The chemical problem at this site was how to cover a mixed surface. Greasy side chains from helices and a neighbouring strand lay among acidic and basic ones, with loops alongside, so a binder had to bury the nonpolar parts without stranding a charge. The target was a bacterial host attachment protein, possibly just one domain of it, and the binder was a nanobody. Every structure and binding effect here was computed, so treat them as a prediction model's plausible guesses rather than measurements.

Target sequence: MKKEVGLWIDHRKAVIVTIEDEIEVTLEIRSNVEKHARFSSGAQSKDPNQPKGSTAEDMRDRQFGDHLDSFYDGIISMIRKADSIWIFGPGEAKGELEKRLKLAGLGERIVGIETVDKMTDRQIATKIRDRYLR

Starting nanobody: QVQLQESGGGSVQAGGSLTLSCAASGYTYVNLKMGWFRQAPGKENEGVAAISLFGTGTTYADSVKGRFTISRDNAKDTVYLRMNSLKPEDTAIYYCASIFLSLVNLGFEYYWGQGTQVTVSS

Predicted complex (target, then binder):
């Protein structure tokens, strides 16, 4: 029973297609955390211990900085149990994800990395089916 | 639904050591990045240290490099801050903070704890 993953990625989002036992699941993770950080400062902070003079966005930015770090770790957390990982995308994000996968001990599961232009979700799913189900 | 519980604060003489810990608990999340910030009276919040989930690195404020060490135990969803060679300037409330991925909506969420007081006497 193999779990096979392909994903399209750029710096704004990842479209992840998982095929396990011929069941296909598509997920999207977006790198723009600011929408949730802005909403979470009021809705997520039910804690009376919020430090004075700070918003959640301000504190997140000072403390954690690079939104892409959490974006890539979020992707890896979703695909780390895959037997095969195929990565494609138009720019540098695919290589940045590859480096992080290798650091996480998952380098041997990467079966390919390919430069492609932007694609629709349907095109992405078709490309992945053609690889793993053919 | 996610909670952060700090422990390990207290009073110590200059040159001493303390270890802070912070355990995350809750359901349907992945704890991606954990860290510590502090706020001394009359000062703005200062990021102290942060650690990512998959070994992409650690960061430290310049004021604590070489003296503080951050680590995490992913099986327990717990982050630690080992503080050595403490100085009076390290006196502050230390807050644990984390970025979570919600498995319900695939959104990123940011939480911090109640804080724990660290006091360093000359």
């Amino acid at each position: 029973m193999k779990k096979e993953v392909g994903l399209w990625i750029d710096h704004r989002k990842a479209v992840i297609v998982t095929i396990e036992d011929e069941i296909e699941v598509t997920l999207e993770i977006r790198s723009n955390v600011e929408k949730h950080a802005r909403f979470s400062s009021g809705a997520q902070s039910k804690d009376p211990n919020q430090p004075k003079g700070s918003t959640a966005e301000d504190m997140r930015d000072r403390q954690f900085g690079d939104h892409l770090d959490s974006f890539y770790d979020g992707i890896i957390s979703m695909i780390r149990k895959a037997d095969s990982i195929w990565i494609f995308g138009p720019g540098e994000a695919k290589g940045e994800l590859e480096k992080r996968l290798k650091l996480a001990g998952l380098g041997e599961r990467i079966v390919g990395i390919e430069t492609v232009d932007k694609m629709t979700d349907r095109q992405i799913a078709t490309k992945i089916r053609d690889r793993y189900l053919r | 639904q996610v909670q952060l519980q700090e422990s390990g604060g207290g009073s110590v003489q200059a040159g001493g050591s303390l270890t802070l810990s912070c355990a995350a608990s809750g359901y349907t999340y992945v704890n991606l990045k954990m860290g510590w910030f502090r706020q001394a009276p009359g000062k703005e919040n200062e990021g102290v240290a942060a650690i990512s989930l998959f070994g992409t690195g650690t960061t430290y404020a310049d004021s604590v490099k070489g003296r503080f060490t951050i680590s995490r135990d992913n099986a327990k969803d717990t982050v630690y801050l080992r503080m050595n060679s403490l100085k009076p300037e390290d006196t502050a409330i230390y807050y644990c903070a984390s970025i979570f991925l919600s498995l319900v909506n695939l959104g990123f969420e940011y939480y911090w704890g109640q804080g724990t007081q660290v006091t360093v006497s000359s």

Numbering runs sequentially along each chain and follows no antibody scheme. Each change was made on the nanobody that was best at the time, the incumbent, and compared with it.

The first variant was p.Tyr111Arg in CDR3, where the tyrosine had no consistent contact with the target. Binding was evaluated for this change, which hurt it badly in the prediction. The model could no longer place the nanobody reliably. The contacts did not explain that, although the tyrosine may have been supporting the loop's shape. The starting design remained the incumbent.

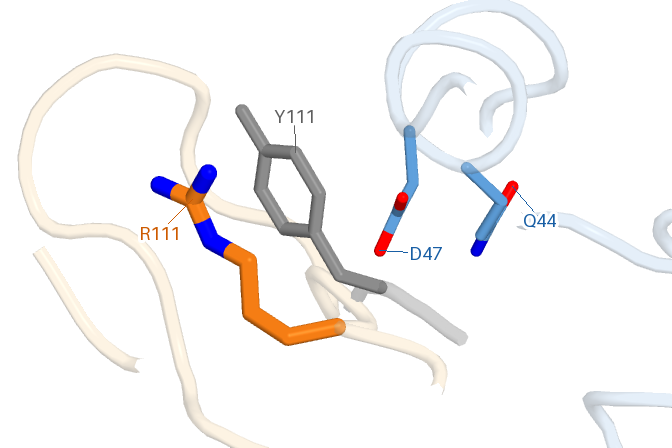
The p.Tyr111Arg change with target Gln44 and Asp47; in the close-ups, the old side chain is gray, the new one orange and target residues blue. These views use one predicted model apiece and draw its polar contacts as dashes; the discussion ignores those that don't recur across predictions.

Next door, p.Tyr110Glu replaced a ring that lay against the target's helical Met59, Arg60 and Phe64. Judged against the incumbent, it conferred essentially no change in predicted binding. The glutamate kept only Arg60, now with a salt bridge, and the nanobody shifted, exchanging some framework contacts for others. The ion pair plausibly made up for the lost nonpolar surface, but the tyrosine stayed.

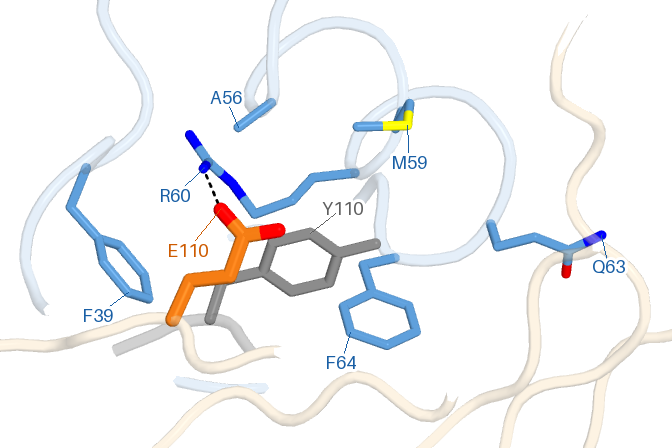
The p.Tyr110Glu change, shown with target residues including Met59, Arg60, Gln63 and Phe64.

In CDR1, p.Lys33Asp reversed the charge of a residue that rested on target Phe64 and formed a salt bridge with target Asp69. With this change present, the binder's hold was predicted to loosen drastically. No trustworthy arrangement of the complex emerged. Aspartate would probably repel Asp69, and it lacks the long hydrocarbon stem that lysine could lay across Phe64. Lys33 was kept.

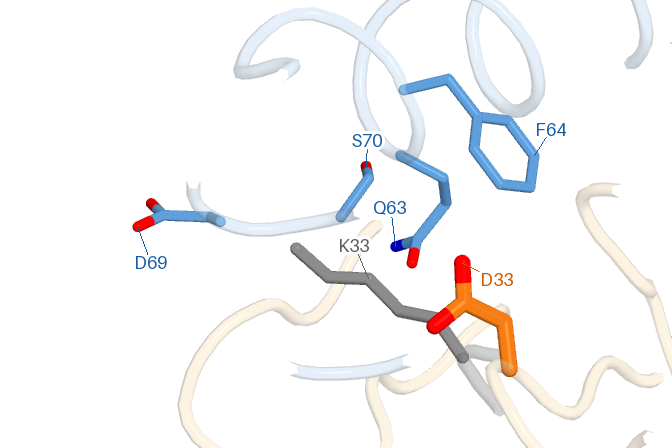
The p.Lys33Asp change with target Gln63, Phe64, Asp69 and Ser70.

The binder was then altered by p.Leu106Tyr, at a CDR3 leucine that touched Leu27 on the target's strand. Its modelled grip was thereby tightened. The tyrosine kept Leu27 and also reached Met78 on a helix, so the larger ring likely bridged a hydrophobic patch that leucine had only partly covered. This variant became the incumbent.

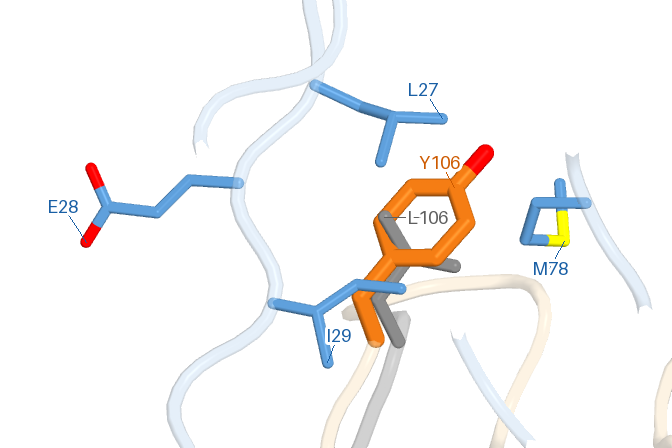
The p.Leu106Tyr change with target Leu27, Glu28, Ile29 and Met78.

After that came p.Val30Phe in CDR1, where the valine only grazed target Ser77. Checked in silico, it looked like a downgrade. The phenylalanine settled against Ser77 and Met78, and contacts appeared elsewhere too, so lost contact did not account for the result. Perhaps the ring strained CDR1 or crowded the CDR3 residues already around Met78. Val30 stayed.

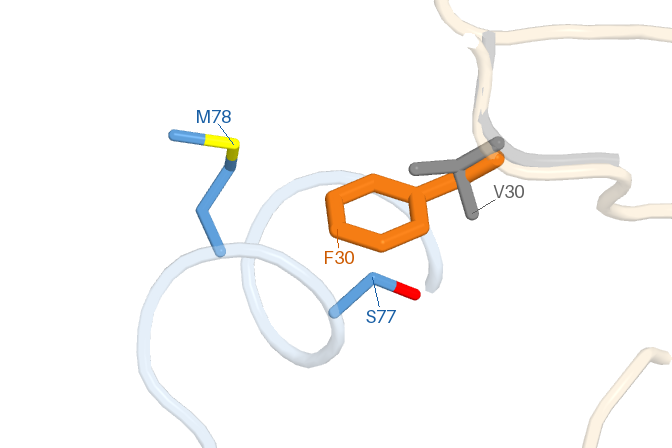
The p.Val30Phe change with target Ser77 and Met78.

The change p.Tyr111Thr revisited a tyrosine that, in the current incumbent, leaned on the target's loop residues Arg38 and Ser40. Basically, it pushed predicted binding steeply downward. The model lost confidence in where the nanobody sat. Since a long cation and a small neutral residue had both fared badly here, the ring itself probably mattered, perhaps as much for organizing CDR3 as for touching the target. The change was dropped.

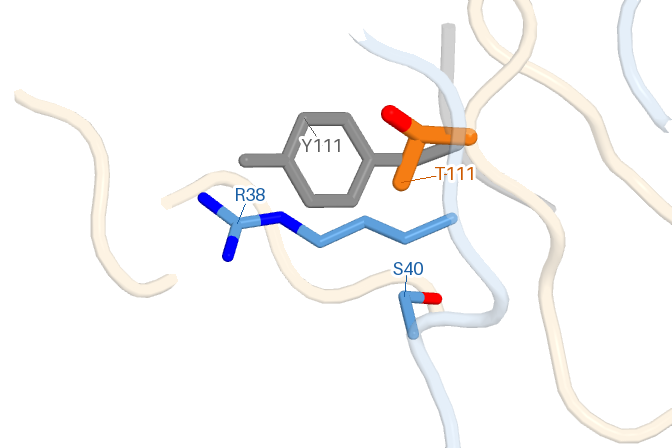
The p.Tyr111Thr variant laid onto the earlier design's pose, with target Arg38 and Ser40.

In CDR2, p.Thr56Ile swapped out a threonine that just brushed the target's Leu103. When binding was evaluated, the change helped in the model. Isoleucine nestled against target Leu103 and Arg100. Both side chains are beta-branched, so trading the hydroxyl for more hydrocarbon likely preserved the local backbone while better suiting a leucine and an arginine's stem. The pose also moved: binder Phe37 gained target Phe64 and binder Trp112 gained a backbone hydrogen bond to target Asp47, while binder Phe108 and Tyr110 lost target Val33 and Phe64, respectively. The new incumbent carried Ile56 and Tyr106.

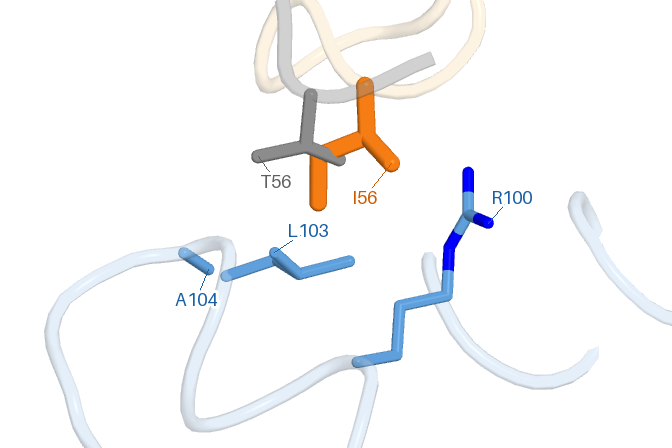
The p.Thr56Ile change with target Arg100, Leu103 and Ala104.

Back in CDR3, p.Tyr106Arg replaced the ring spanning target Leu27 and Met78. Relative to the incumbent, it conferred greatly diminished predicted binding. The arginine left both hydrophobic partners and only skimmed target Glu28 and Arg30, while binder Ile56 lost its contact with target Arg100. A charged group was presumably too costly to bury on that patch, and a few contacts gained elsewhere did not compensate. Tyr106 was retained.

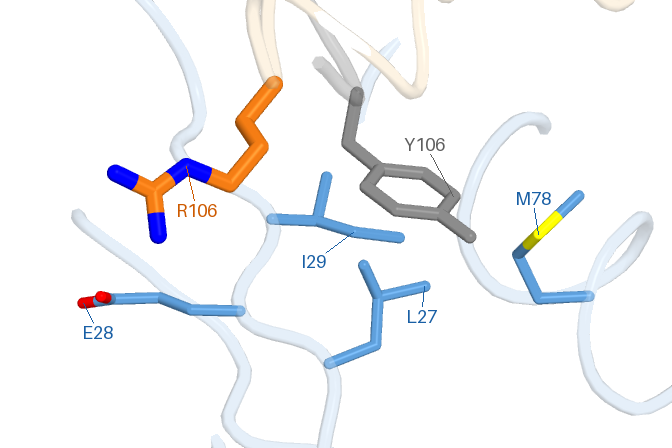
The p.Tyr106Arg change with target Leu27, Glu28, Ile29 and Met78.

The next change, p.Leu101Tyr, involved a CDR3 leucine tucked against target Ile29, Gly74 and Met78, where strand met helix. Provided tyrosine was present, the hold was expected to loosen severely. The prediction gave no dependable binding mode. A glycine leaves a shallow hollow on a helix face, and a long, rigid ring with a polar tip may simply not have fitted there. The leucine stayed.

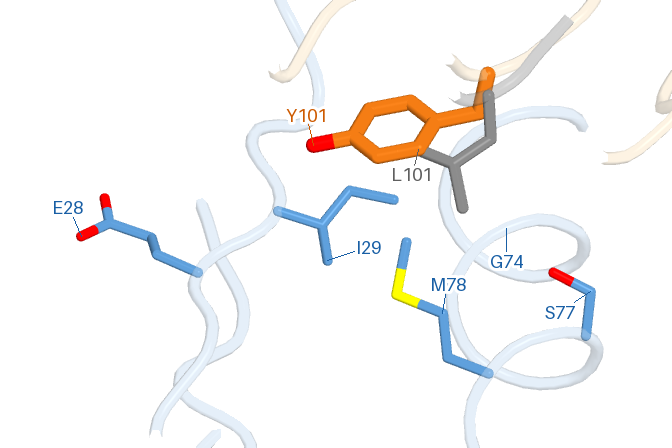
The p.Leu101Tyr change with target Glu28, Ile29, Gly74, Ser77 and Met78.

With p.Tyr106Phe, the binder lost only the hydroxyl from the ring on target Leu27 and Met78. Its computed grip was kept about as it was. Phenylalanine touched the same partners, and binder Ile99 picked up target Met59. Taken with the leucine and arginine results, this suggested that a broad nonpolar ring did the work and the hydroxyl added little. The incumbent kept its tyrosine.

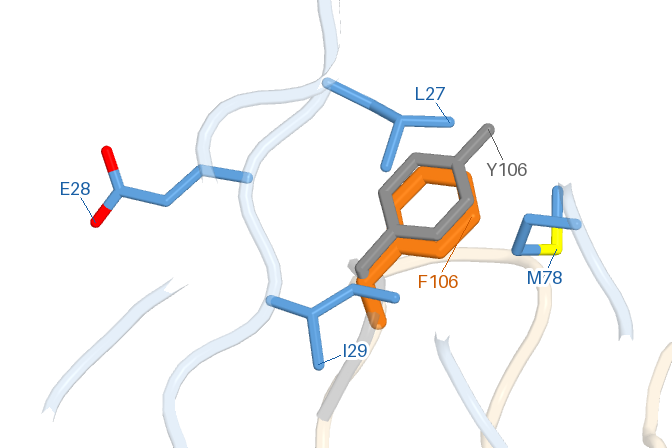
The p.Tyr106Phe change with target Leu27, Glu28, Ile29 and Met78.

The CDR1 valine, still only marginally in contact with target Ser77, was changed in p.Val30Tyr. The in silico check pointed to a downgrade. Like phenylalanine, tyrosine reached Ser77 and Met78, and this time the binder's Leu103 lost its own contact with Met78. That fitted the idea that a large ring here competed for space near CDR3, without proving it. Val30 was again retained.

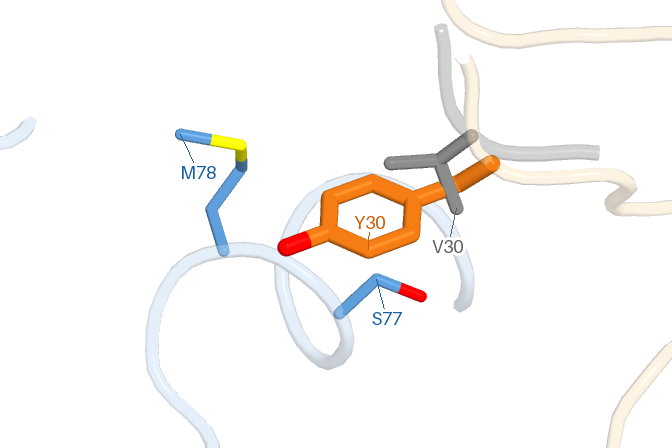
The p.Val30Tyr change with target Ser77 and Met78.

Then p.Phe108Ser removed a CDR3 ring that sat against target Ile29, Ser31, Ser70 and Phe71. On balance, it pushed predicted binding nowhere. The nanobody shifted, and the serine touched target Val33 while its main chain hydrogen bonded to that of target Glu34. Binder Ile56 gained a backbone hydrogen bond to target Arg100, but binder Leu32 and Leu101 lost target Asp73 and Met78, respectively. A smaller residue apparently let the backbones approach, roughly offsetting the lost hydrophobic contact. The incumbent stood.

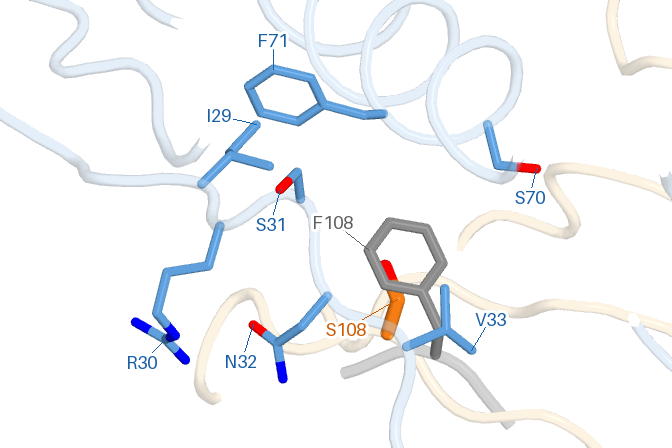
The p.Phe108Ser change, shown with target residues including Ile29, Ser31, Val33, Ser70 and Phe71.

The change p.Leu101Val shortened the side chain lying on target Ile29, Gly74 and Met78. Its evaluation indicated that it hurt predicted binding, though less than tyrosine had. Valine retained only Met78. It was probably too short to fill the hollow, while tyrosine had probably been too large, which pointed to a narrow size preference. Leu101 was kept.

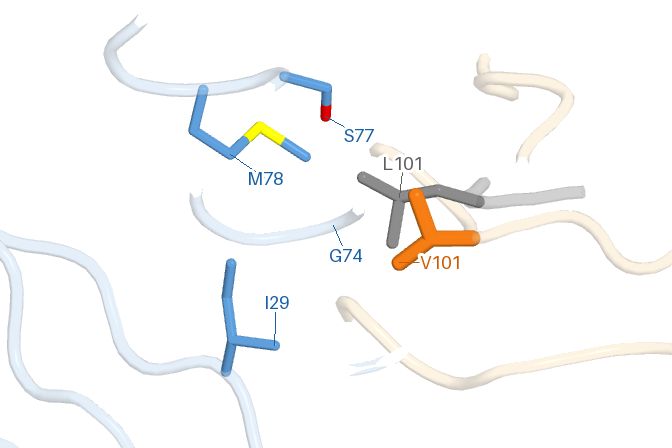
The p.Leu101Val change with target Ile29, Gly74, Ser77 and Met78.

In p.Phe108Leu, the ring against target Ile29, Ser31, Ser70 and Phe71 was exchanged for a branched aliphatic group. Judged against the incumbent, this conferred improved binding in the model. In a shifted pose, leucine touched Ser31, Val33 and Phe71 and made the same main-chain hydrogen bond with Glu34 that serine had. It seemed small enough to permit that bond, yet greasy enough to keep Phe71. Binder Tyr110 regained target Phe64, though binder Phe37 lost it, the Trp112 bond to target Asp47 went, and binder Glu109 came close to the like-charged target Glu34. This variant became the incumbent.

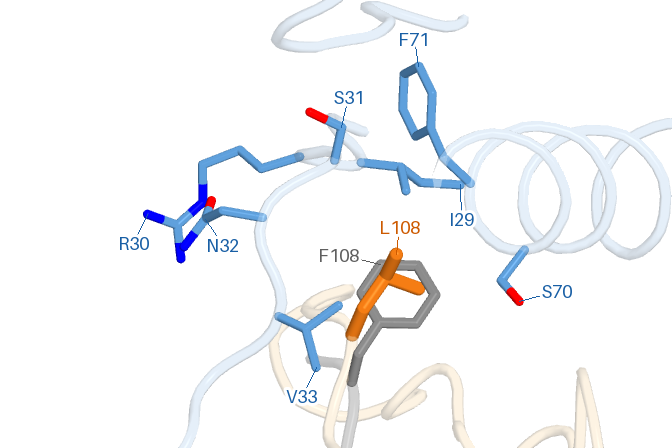
The p.Phe108Leu change, shown with target residues including Ile29, Ser31, Val33, Ser70 and Phe71.

In CDR1, p.Leu32Thr replaced a leucine lying along the target helix at Ser70, Asp73 and Gly74. With threonine there, the hold was predicted to loosen sharply. The model could not settle on a convincing complex. The shorter, more polar residue likely failed to cover the helix face beside Gly74, so the leucine stayed.

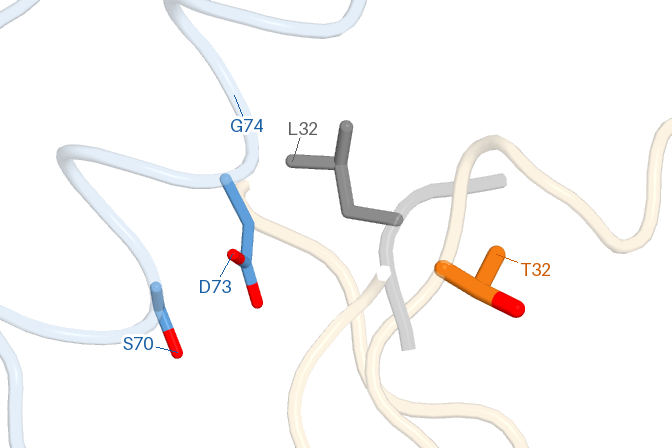
The p.Leu32Thr change with target Ser70, Asp73 and Gly74.

The best design overall combined p.Thr56Ile, p.Leu106Tyr and p.Phe108Leu. It was predicted to bind far better than the start, with a confidently modelled interface.

Final nanobody: QVQLQESGGGSVQAGGSLTLSCAASGYTYVNLKMGWFRQAPGKENEGVAAISLFGIGTTYADSVKGRFTISRDNAKDTVYLRMNSLKPEDTAIYYCASIFLSLVNYGLEYYWGQGTQVTVSS

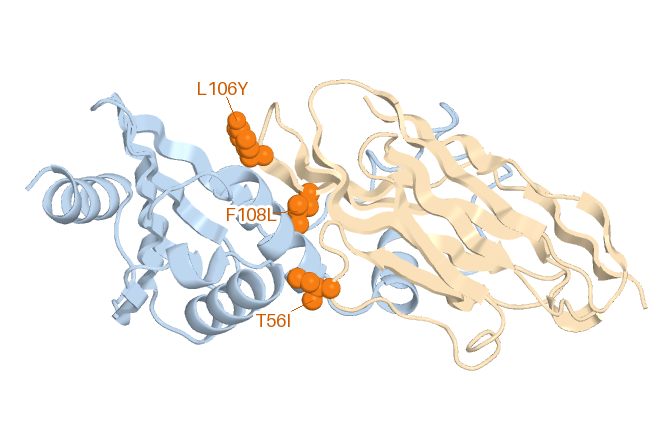
The whole final complex, with the target pale blue, the binder pale orange and the side chains that differ from the start as orange spheres.

For this target, the predictions favored hydrophobic side chains of carefully matched size. That meant leucines at binder positions 32 and 101 around target Gly74, an aromatic ring at 106 across target Leu27 and Met78, and isoleucine at 56 against target Arg100 and Leu103. At 108 they favored leucine, which combined contact with target Phe71 and a backbone bond to target Glu34. They also favored keeping binder Lys33 paired with target Asp69 and keeping binder Tyr111, while position 110 accepted either tyrosine or glutamate beside target Arg60. Binder Phe37, Ala50, Phe54, Ala97, Ile99 and Trp112 supplied further nonpolar contact, but were never varied.

The changes the predictions disfavored were an acid at 33, arginine at 106, threonine at 32, arginine or threonine at 111, tyrosine or valine at 101, and aromatic rings at 30, even though those rings touched more of the target.